The target is an HPt domain-containing protein from Cellulosimicrobium.

Target sequence: MTADAGGDVGDELDEALTVLRRRARARNAARVDEISRLLGIGPGGAGSASPEAVLAAAALCHAIAGSAGTFGDDETTEEARALERTLRSDDLPSVAPSLRRLRELTGEPGNDASPES

Starting antibody Fv, with its heavy chain (HC) and light chain (LC) each numbered sequentially: VH: EVQLVESGGGLVQPGGSLRLSCVASGLTLRNYGSSWVRQAPGKGLEWVSAITAFGGDTYYSDSVKGRFTISRDSSMNTLYLQMDSLRVEDTAVYFCARDIVGFVVNADPFFVGFAYWGQGTLVTVSS VL: QSVVTQPPSVSAAPGQKVTISCSGGSFNFKYGFVSWYQQLPGTAPKLLIYDNDHRPSGIPDRFSGSKSGTSATLDITGLQTGDEADYYCGTDEGPDNNAVFGGGTKLTVL

Predicted complex (target, then binder):
Amino acid sequence: MTADAGGDVGDELDEALTVLRRRARARNAARVDEISRLLGIGPGGAGSASPEAVLAAAALCHAIAGSAGTFGDDETTEEARALERTLRSDDLPSVAPSLRRLRELTGEPGNDASPES
Amino acid sequence: EVQLVESGGGLVQPGGSLRLSCVASGLTLRNYGSSWVRQAPGKGLEWVSAITAFGGDTYYSDSVKGRFTISRDSSMNTLYLQMDSLRVEDTAVYFCARDIVGFVVNADPFFVGFAYWGQGTLVTVSS
Amino acid sequence: QSVVTQPPSVSAAPGQKVTISCSGGSFNFKYGFVSWYQQLPGTAPKLLIYDNDHRPSGIPDRFSGSKSGTSATLDITGLQTGDEADYYCGTDEGPDNNAVFGGGTKLTVL
């Protein structure tokens, strides 16, 4: 607990955690978009990626898990770790379903629509 | 009462050095991200440098990278900016600012919004 | 160097509404968050809005923010002569997730 003056520390902490969770979720959504781009997976596309791109995607999964884990988002953490393992073991059939689930977990309401770039 | 008080500004020749200090009272700097933001006369705000909570990862704008060093002394609740190899374009009022959200977590540095500002200290770089 | 664009000036009469825009050209603006600051002459900036549309305690609701995928806006209604100031947007969409400010907008209340 910090020694910040003024106000109820419990209320300040709750509001801070709410703001930070929202930002972490948004940043993880951006990471999911980059994973999709690296792997060539998206609307109408079939995945095909260089070994370098696969390693970069795995590193992004690791970052998602660390960030989600920090905020107690266990479901996102578990899915990101599972996708990381899948990418490192070259288990191609599991990649697209896992990535879809991760997108659902990190998305804003209506994330299945075409977001503006 | 929350206060951030900058000091250490002044007149310096190009190539010189200055160290700015920002002493906080009524709030704790260790648990929060803190920044230096500068404003050249008649110009807009420019973010200069930041240090994250706890572990103290540091970030610098490209315009100062390699010349400025941010640091924090949590025991004295003080933020510092060491400015070396100063140039005329570094002339500005330098503000100390702390983010509104008290907890910056180690995986991702976040800049939410600067709610706490000092009144600034003027640095003039002139021959 | 800021890649975040604001109009250099806006004006409106007392009691009217003004909208100040903020747009970024980077990929990260889609997922980024915008804050807004008021700087009265000779003073430090004051936070008006964070997280695109949240007001800190003490900021009246005649200040409101919003963000689309390509731009953010600050709306000020019921303009008062005391609102005459420079207004800045800020975001964490810099190249290294650094804070970046727009160039500022001078509001004149006529």

All structures and outcomes here are computed predictions, not experimental measurements.

The first candidate is LC His54Tyr, in CDR-L2, where the histidine only grazes target Arg22. The edit is expected to weaken binding. The variant has no reliable modelled pose, so its contacts cannot explain why, and the starting sequence remains the working design.

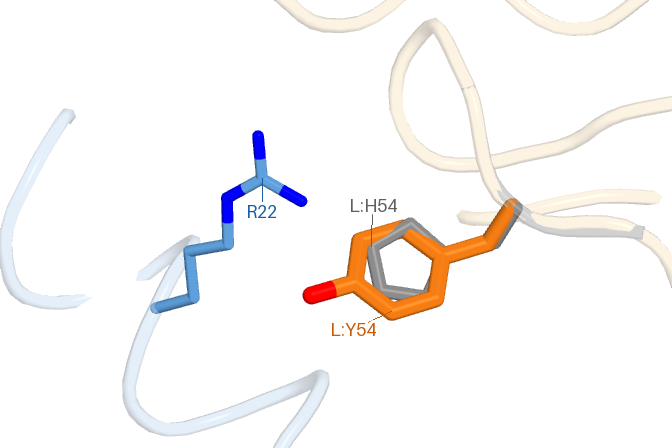
LC His54Tyr is overlaid on the earlier pose near Arg22, with the old side chain gray, the new one orange and target residues blue. Each close-up shows one of several predicted models, with close polar atoms joined by dashes; the description keeps to bonds found in a majority of the models.

LC Tyr31Asp changes a CDR-L1 residue that lies against target Ala29, Ala30 and Asp33 and hydrogen bonds to Asp33. The predicted direction for binding is downward, and the edit is dropped. No dependable pose emerges, but aspartate would remove the ring covering the alanines and bring a negative charge close to another.

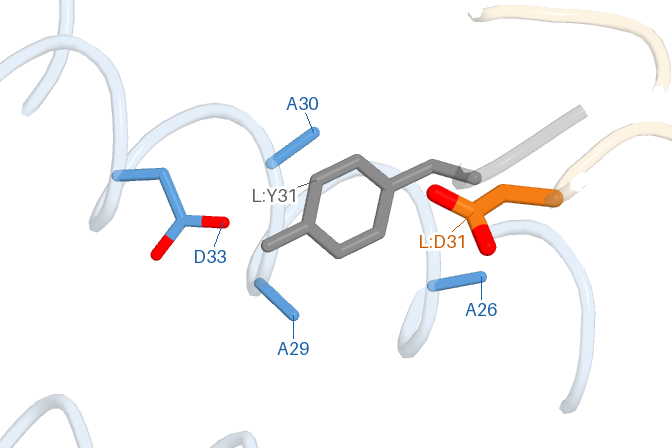
LC Tyr31Asp is shown with target Ala26, Ala29, Ala30 and Asp33.

LC Tyr31Val/Asp51Tyr alters the same tyrosine together with a CDR-L2 aspartate that forms salt bridges to target Arg22 and Arg23. This variant is predicted to be less able to bind and is set aside. Its pose is uncertain. Valine cannot supply the tyrosine's hydrogen bond, and tyrosine cannot supply the aspartate's charge, so either edit could be responsible.

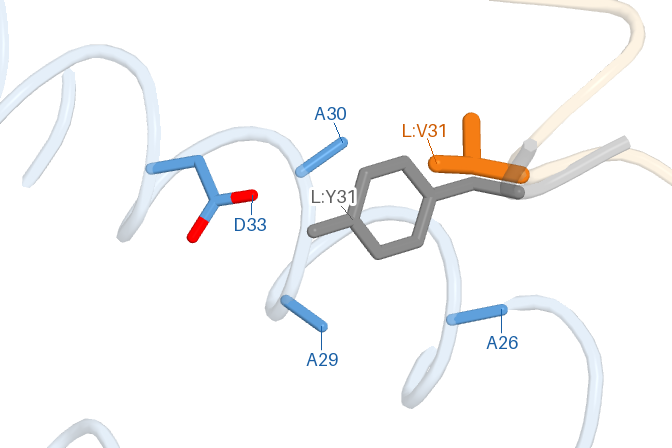
LC Tyr31Val is overlaid on the earlier pose beside target Ala26, Ala29, Ala30 and Asp33.

HC Ala107Tyr enlarges a CDR-H3 residue that brushes target Gly66 and Thr70. It is expected to leave binding about as it is, and is not kept. The tyrosine reaches target His62 and Ala63, hydrogen bonding to the histidine, but the pose shifts and HC Val101 leaves target Val19. The gain and loss may cancel.

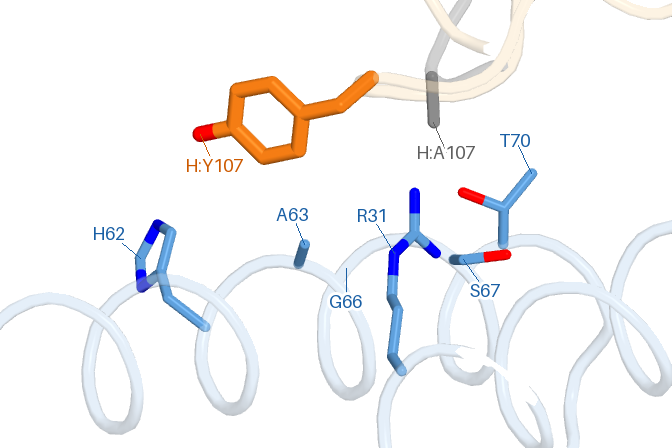
HC Ala107Tyr is shown with target Arg31, His62, Ala63, Gly66, Ser67 and Thr70.

HC Phe111Thr replaces a CDR-H3 residue whose backbone hydrogen bonds to target Arg23. Predicted binding moves neither clearly up nor down, so the working design stands. In a shifted pose, threonine contacts Arg23 and hydrogen bonds to target Arg27. HC Asp99 gains a salt bridge to Arg23 while HC Asp108 loses one to Arg27, suggesting an even exchange.

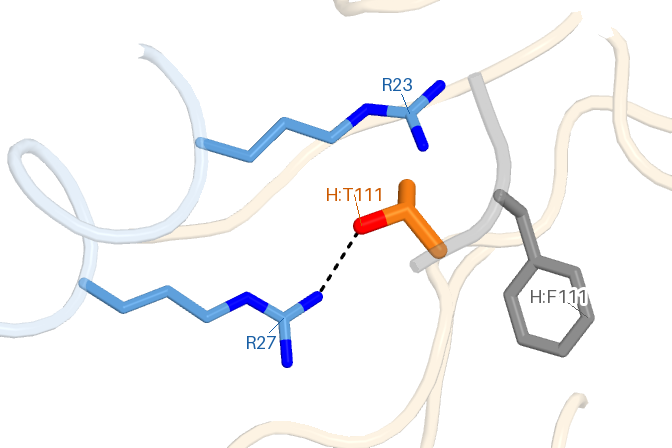
HC Phe111Thr is shown with target Arg23 and Arg27.

Next comes HC Tyr32Gly with LC Asp51Asn. The CDR-H1 tyrosine lightly touches target Glu12, and the aspartate pairs with target Arg22 and Arg23. The variant is predicted to bind less well and is discarded. No trustworthy pose is available. Asparagine keeps roughly the aspartate's shape without its charge, a plausible cost, though the glycine may also contribute.

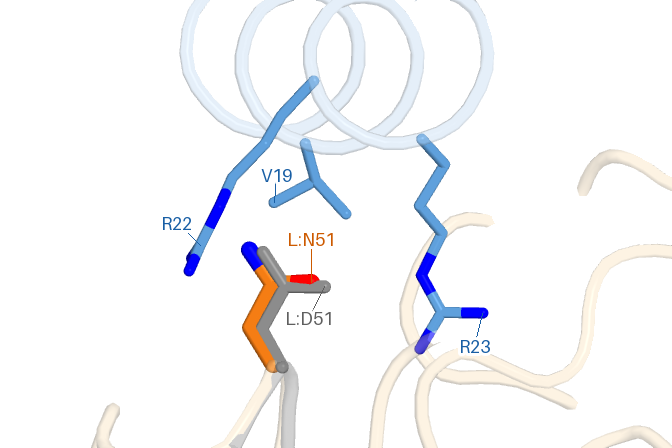
LC Asp51Asn is overlaid on the earlier pose near target Val19, Arg22 and Arg23.

HC Gly102Pro edits a CDR-H3 glycine in faint contact with target Ala16. It is expected to improve binding and enters the working design. Proline rests against Ala16, HC Val104 gains target Leu20, and LC Asp53 forms a salt bridge to target Arg22, although some contacts go, including the hydrogen bond from HC Asp108 to target Ser67. Proline restricts the backbone and may hold the loop in a useful shape.

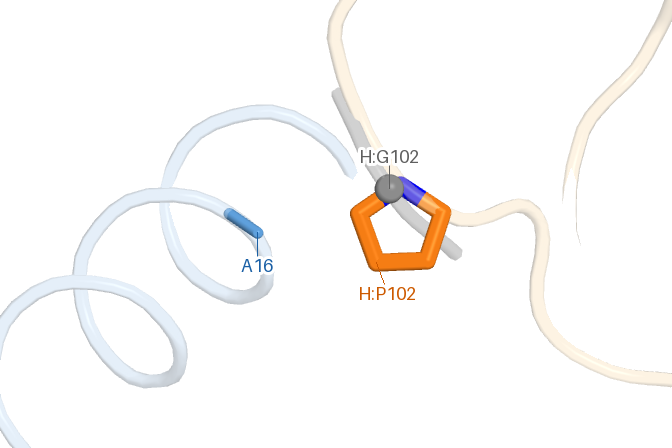
HC Gly102Pro is shown beside target Ala16.

LC His54Tyr/Pro95Leu combines two positions at the margin of the interface: the histidine skims target Arg22, and the CDR-L3 proline skims target Arg27. Predicted binding goes up, and both edits are carried forward. Tyrosine now covers target Val19, leucine meets target Ala30, Arg31 and Glu34, and HC Asp108 regains target Ser67. The added nonpolar contact probably helps. His54Tyr alone fared worse in the starting design, so its value may depend on context, and neither edit can take sole credit.

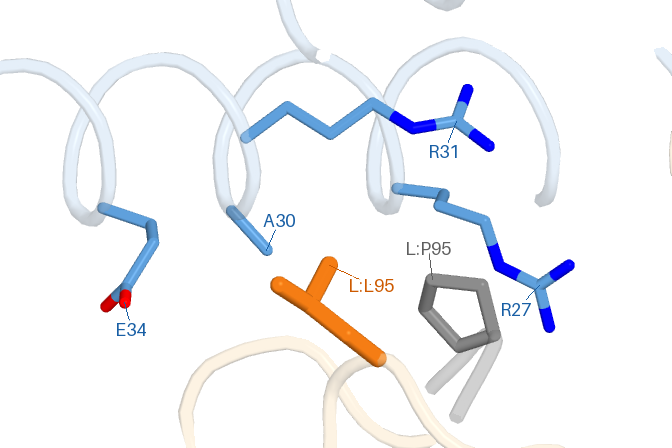
LC Pro95Leu is shown with target Arg27, Ala30, Arg31 and Glu34, the old binder overlaid on the new pose.

LC Tyr50Pro/Asp51Glu changes a framework tyrosine that grazes target Val19 and the neighboring aspartate, which contacts Val19 and bridges to target Arg22 and Arg23. The variant is modelled as far less able to bind and is rejected. The pose shifts, proline makes no lasting contact, and glutamate keeps Val19 but neither salt bridge. The longer acid may misplace its charge, or proline may distort the base of the loop.

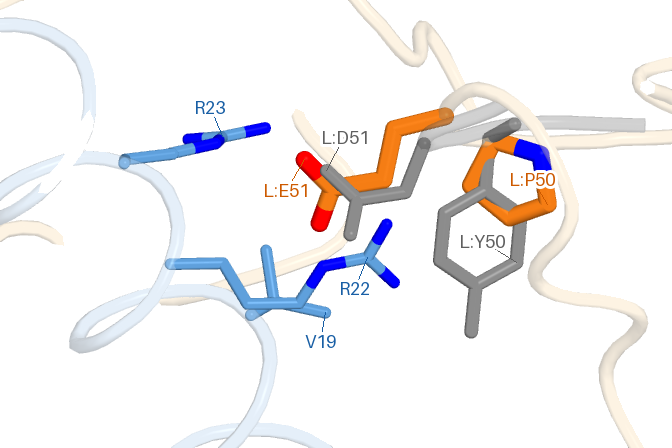
LC Tyr50Pro/Asp51Glu is shown with target Val19, Arg22 and Arg23.

The next candidate pairs HC Asn106Phe with LC Tyr54Lys. The CDR-H3 asparagine makes a backbone hydrogen bond to target Thr70, and the tyrosine sits on target Val19. Binding is expected to stay about the same, and the pair is not adopted. Phenylalanine lies against target Thr70 and Phe71, while lysine brings a positive charge near target Arg22. Better packing and charge repulsion may offset each other.

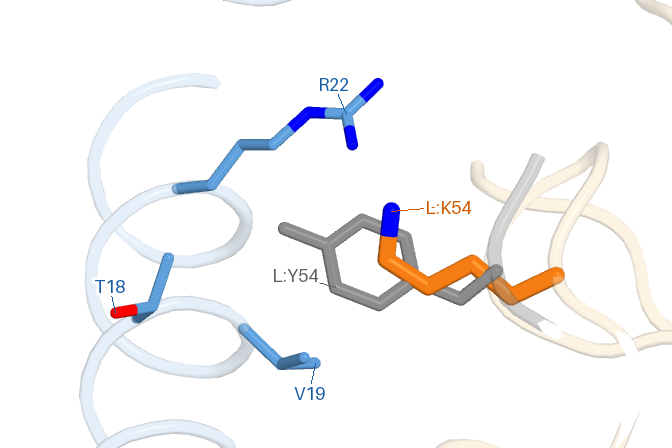
LC Tyr54Lys is shown with target Thr18, Val19 and Arg22.

LC Tyr31Phe/Phe33Leu edits both of these CDR-L1 rings. The tyrosine covers target Ala29 and Ala30 and hydrogen bonds to Asp33, while the phenylalanine lies across target Arg22, Arg23 and Ala26. The predicted direction is sharply downward, and the working design is unchanged. No reliable pose results. Although both edits look conservative, one removes a hydroxyl and the other a flat face suited to arginine side chains.

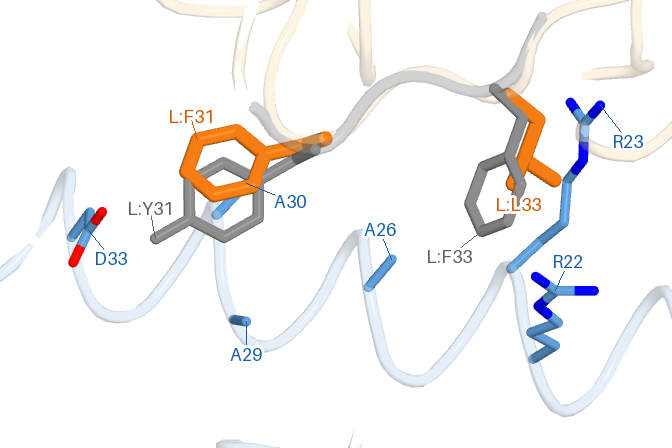
LC Tyr31Phe/Phe33Leu is overlaid on the earlier pose with target Arg22, Arg23, Ala26, Ala29, Ala30 and Asp33.

LC Tyr31Phe/Tyr54Phe removes the hydroxyls from the tyrosine bonded to target Asp33 and the one resting on target Val19. This variant is predicted to bind far less well and is dropped. In a shifted pose, LC Phe31 loses Asp33 and moves toward target Arg31, Glu34 and Leu60, while LC Phe54 moves to target Arg22. Both candidates containing Tyr31Phe fall steeply, which points to that hydroxyl, though neither tests it alone.

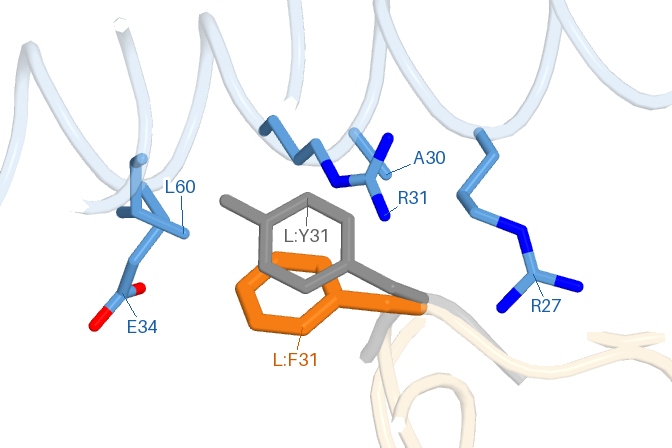
LC Tyr31Phe is shown with target Arg27, Ala30, Arg31, Glu34 and Leu60, the old binder overlaid on the new pose.

HC Asn106Phe/Gly113Ser changes the asparagine whose backbone bonds to target Thr70 and a CDR-H3 glycine with no persistent target contact. The pair is expected to improve binding and joins the working design. Serine hydrogen bonds to target Arg23, whereas phenylalanine only brushes Thr70. The pose shifts, bringing HC Val101 against target Val19 and Arg23 as HC Val112 leaves Val19. The serine's bond is an appealing explanation, but the two edits are not separated.

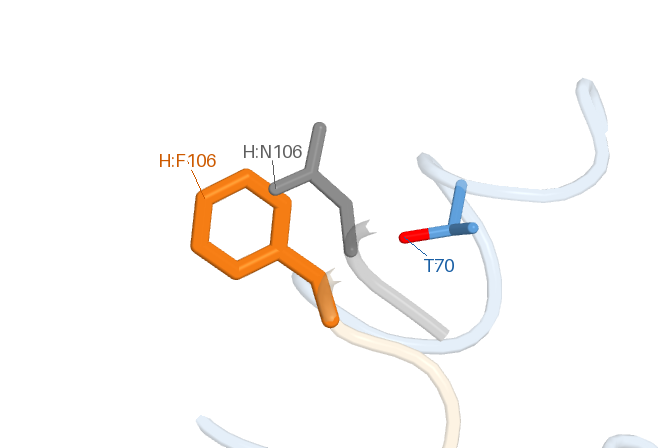
HC Asn106Phe is shown beside target Thr70.

HC Asp108Gln/Phe110Asp alters two CDR-H3 residues. The aspartate contacts target Arg27, forms a salt bridge to Arg31 and hydrogen bonds to Ser67, and the phenylalanine lies against target Arg23 and Arg27. Predicted binding falls steeply, so neither edit is kept. The pose shifts and glutamine retains only Arg27. The new aspartate bridges to Arg23, but this apparently cannot repay the loss of the ring and the original polar contacts.

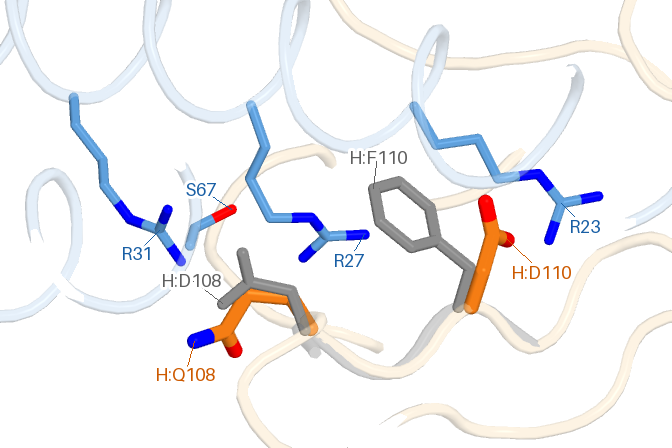
HC Asp108Gln/Phe110Asp is shown with target Arg23, Arg27, Arg31 and Ser67.

LC Asp53Glu lengthens a CDR-L2 acid that forms a salt bridge to target Arg22. The variant is computed to be less able to bind and is set aside. Glutamate finds no stable contact, the pose shifts, and LC Tyr54 leaves target Val19, even as LC Asp51 picks up a bridge to Arg22. Since the charge is unchanged, side-chain reach probably matters here.

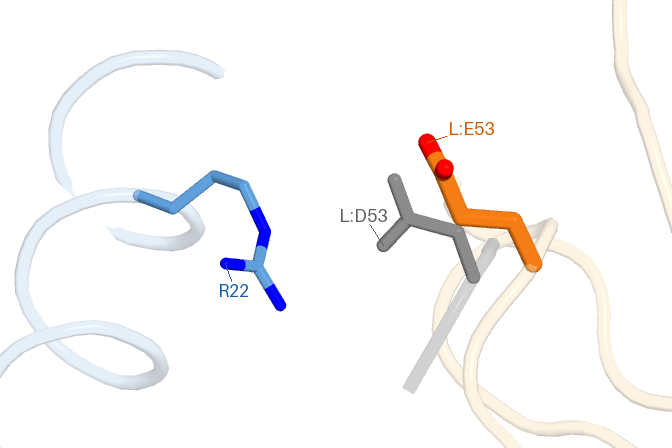
LC Asp53Glu is shown beside target Arg22.

HC Asp108Pro replaces just the aspartate that engages target Arg27, Arg31 and Ser67. It is expected to weaken binding and is discarded. In a shifted pose, proline touches target Ala24 and Arg27 but can form neither the salt bridge nor the side-chain hydrogen bond. Glutamine loses the same two interactions, suggesting that this position needs its carboxylate.

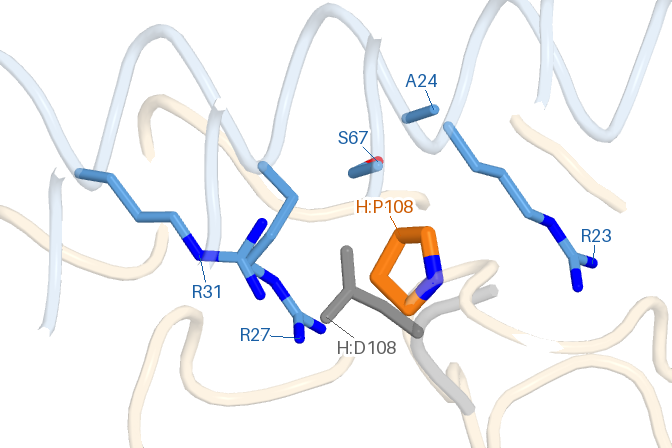
HC Asp108Pro is shown with target Arg23, Ala24, Arg27, Arg31 and Ser67.

HC Ala107Val comes with LC Tyr54Asn. The alanine now contacts target Phe71, and the tyrosine covers target Glu15 and Val19. Predicted binding shows no clear direction, and the working design stays. Valine keeps Phe71, asparagine only grazes target Val19 and Arg22, and HC Asp108 loses target Ser67. The contacts do not explain why these losses cost so little.

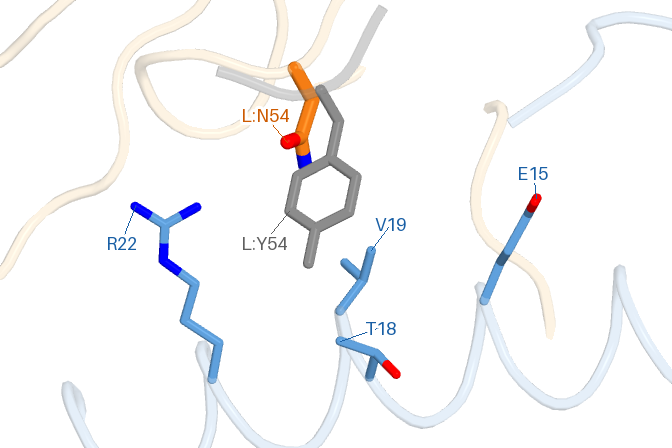
LC Tyr54Asn is shown with target Glu15, Thr18, Val19 and Arg22.

The best design overall carries HC Gly102Pro/Asn106Phe/Gly113Ser and LC His54Tyr/Pro95Leu. It is predicted to bind far better than the starting design, and its interface is modelled with confidence.

Final sequences: VH: EVQLVESGGGLVQPGGSLRLSCVASGLTLRNYGSSWVRQAPGKGLEWVSAITAFGGDTYYSDSVKGRFTISRDSSMNTLYLQMDSLRVEDTAVYFCARDIVPFVVFADPFFVSFAYWGQGTLVTVSS VL: QSVVTQPPSVSAAPGQKVTISCSGGSFNFKYGFVSWYQQLPGTAPKLLIYDNDYRPSGIPDRFSGSKSGTSATLDITGLQTGDEADYYCGTDEGLDNNAVFGGGTKLTVL

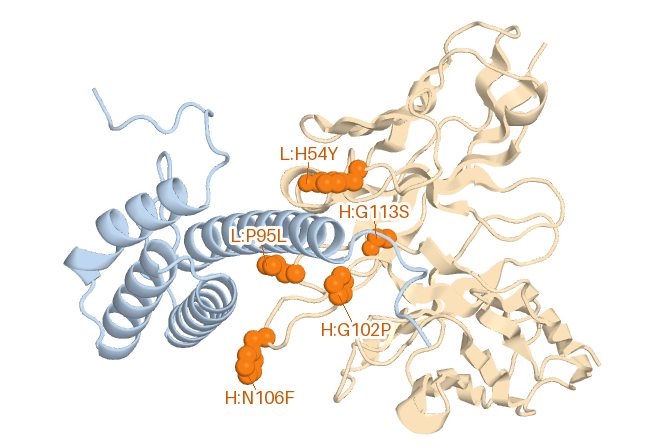
The final complex shows the target in pale blue and the binder in pale orange, with side chains that differ from the start as orange spheres.

The predictions favor a binder that meets the target's helical row of arginines with short, well-placed acids: LC Asp53 for Arg22, LC Asp51 for Arg23, LC Asp92 for Arg27 and HC Asp108 for Arg31. Aromatic rings at LC Phe33 and HC Phe110 lie along the same row, and HC Ser113 adds a hydrogen bond to Arg23. At target Asp33, the favored arrangement is LC Lys30 supplying a positive charge and LC Tyr31 supplying both ring and hydroxyl.

Around this core, the models favor nonpolar contact: HC Pro102 at target Ala16, HC Val101 at target Val19 and Leu20, and LC Leu95 near target Ala30. HC positions 107 and 111 appear more tolerant, as does LC position 54 in some combinations. The predictions argue against replacing LC Tyr31, neutralizing or lengthening the aspartates that meet the arginines, or giving up the rings beside them, even when a substitution looks conservative or offers a new salt bridge.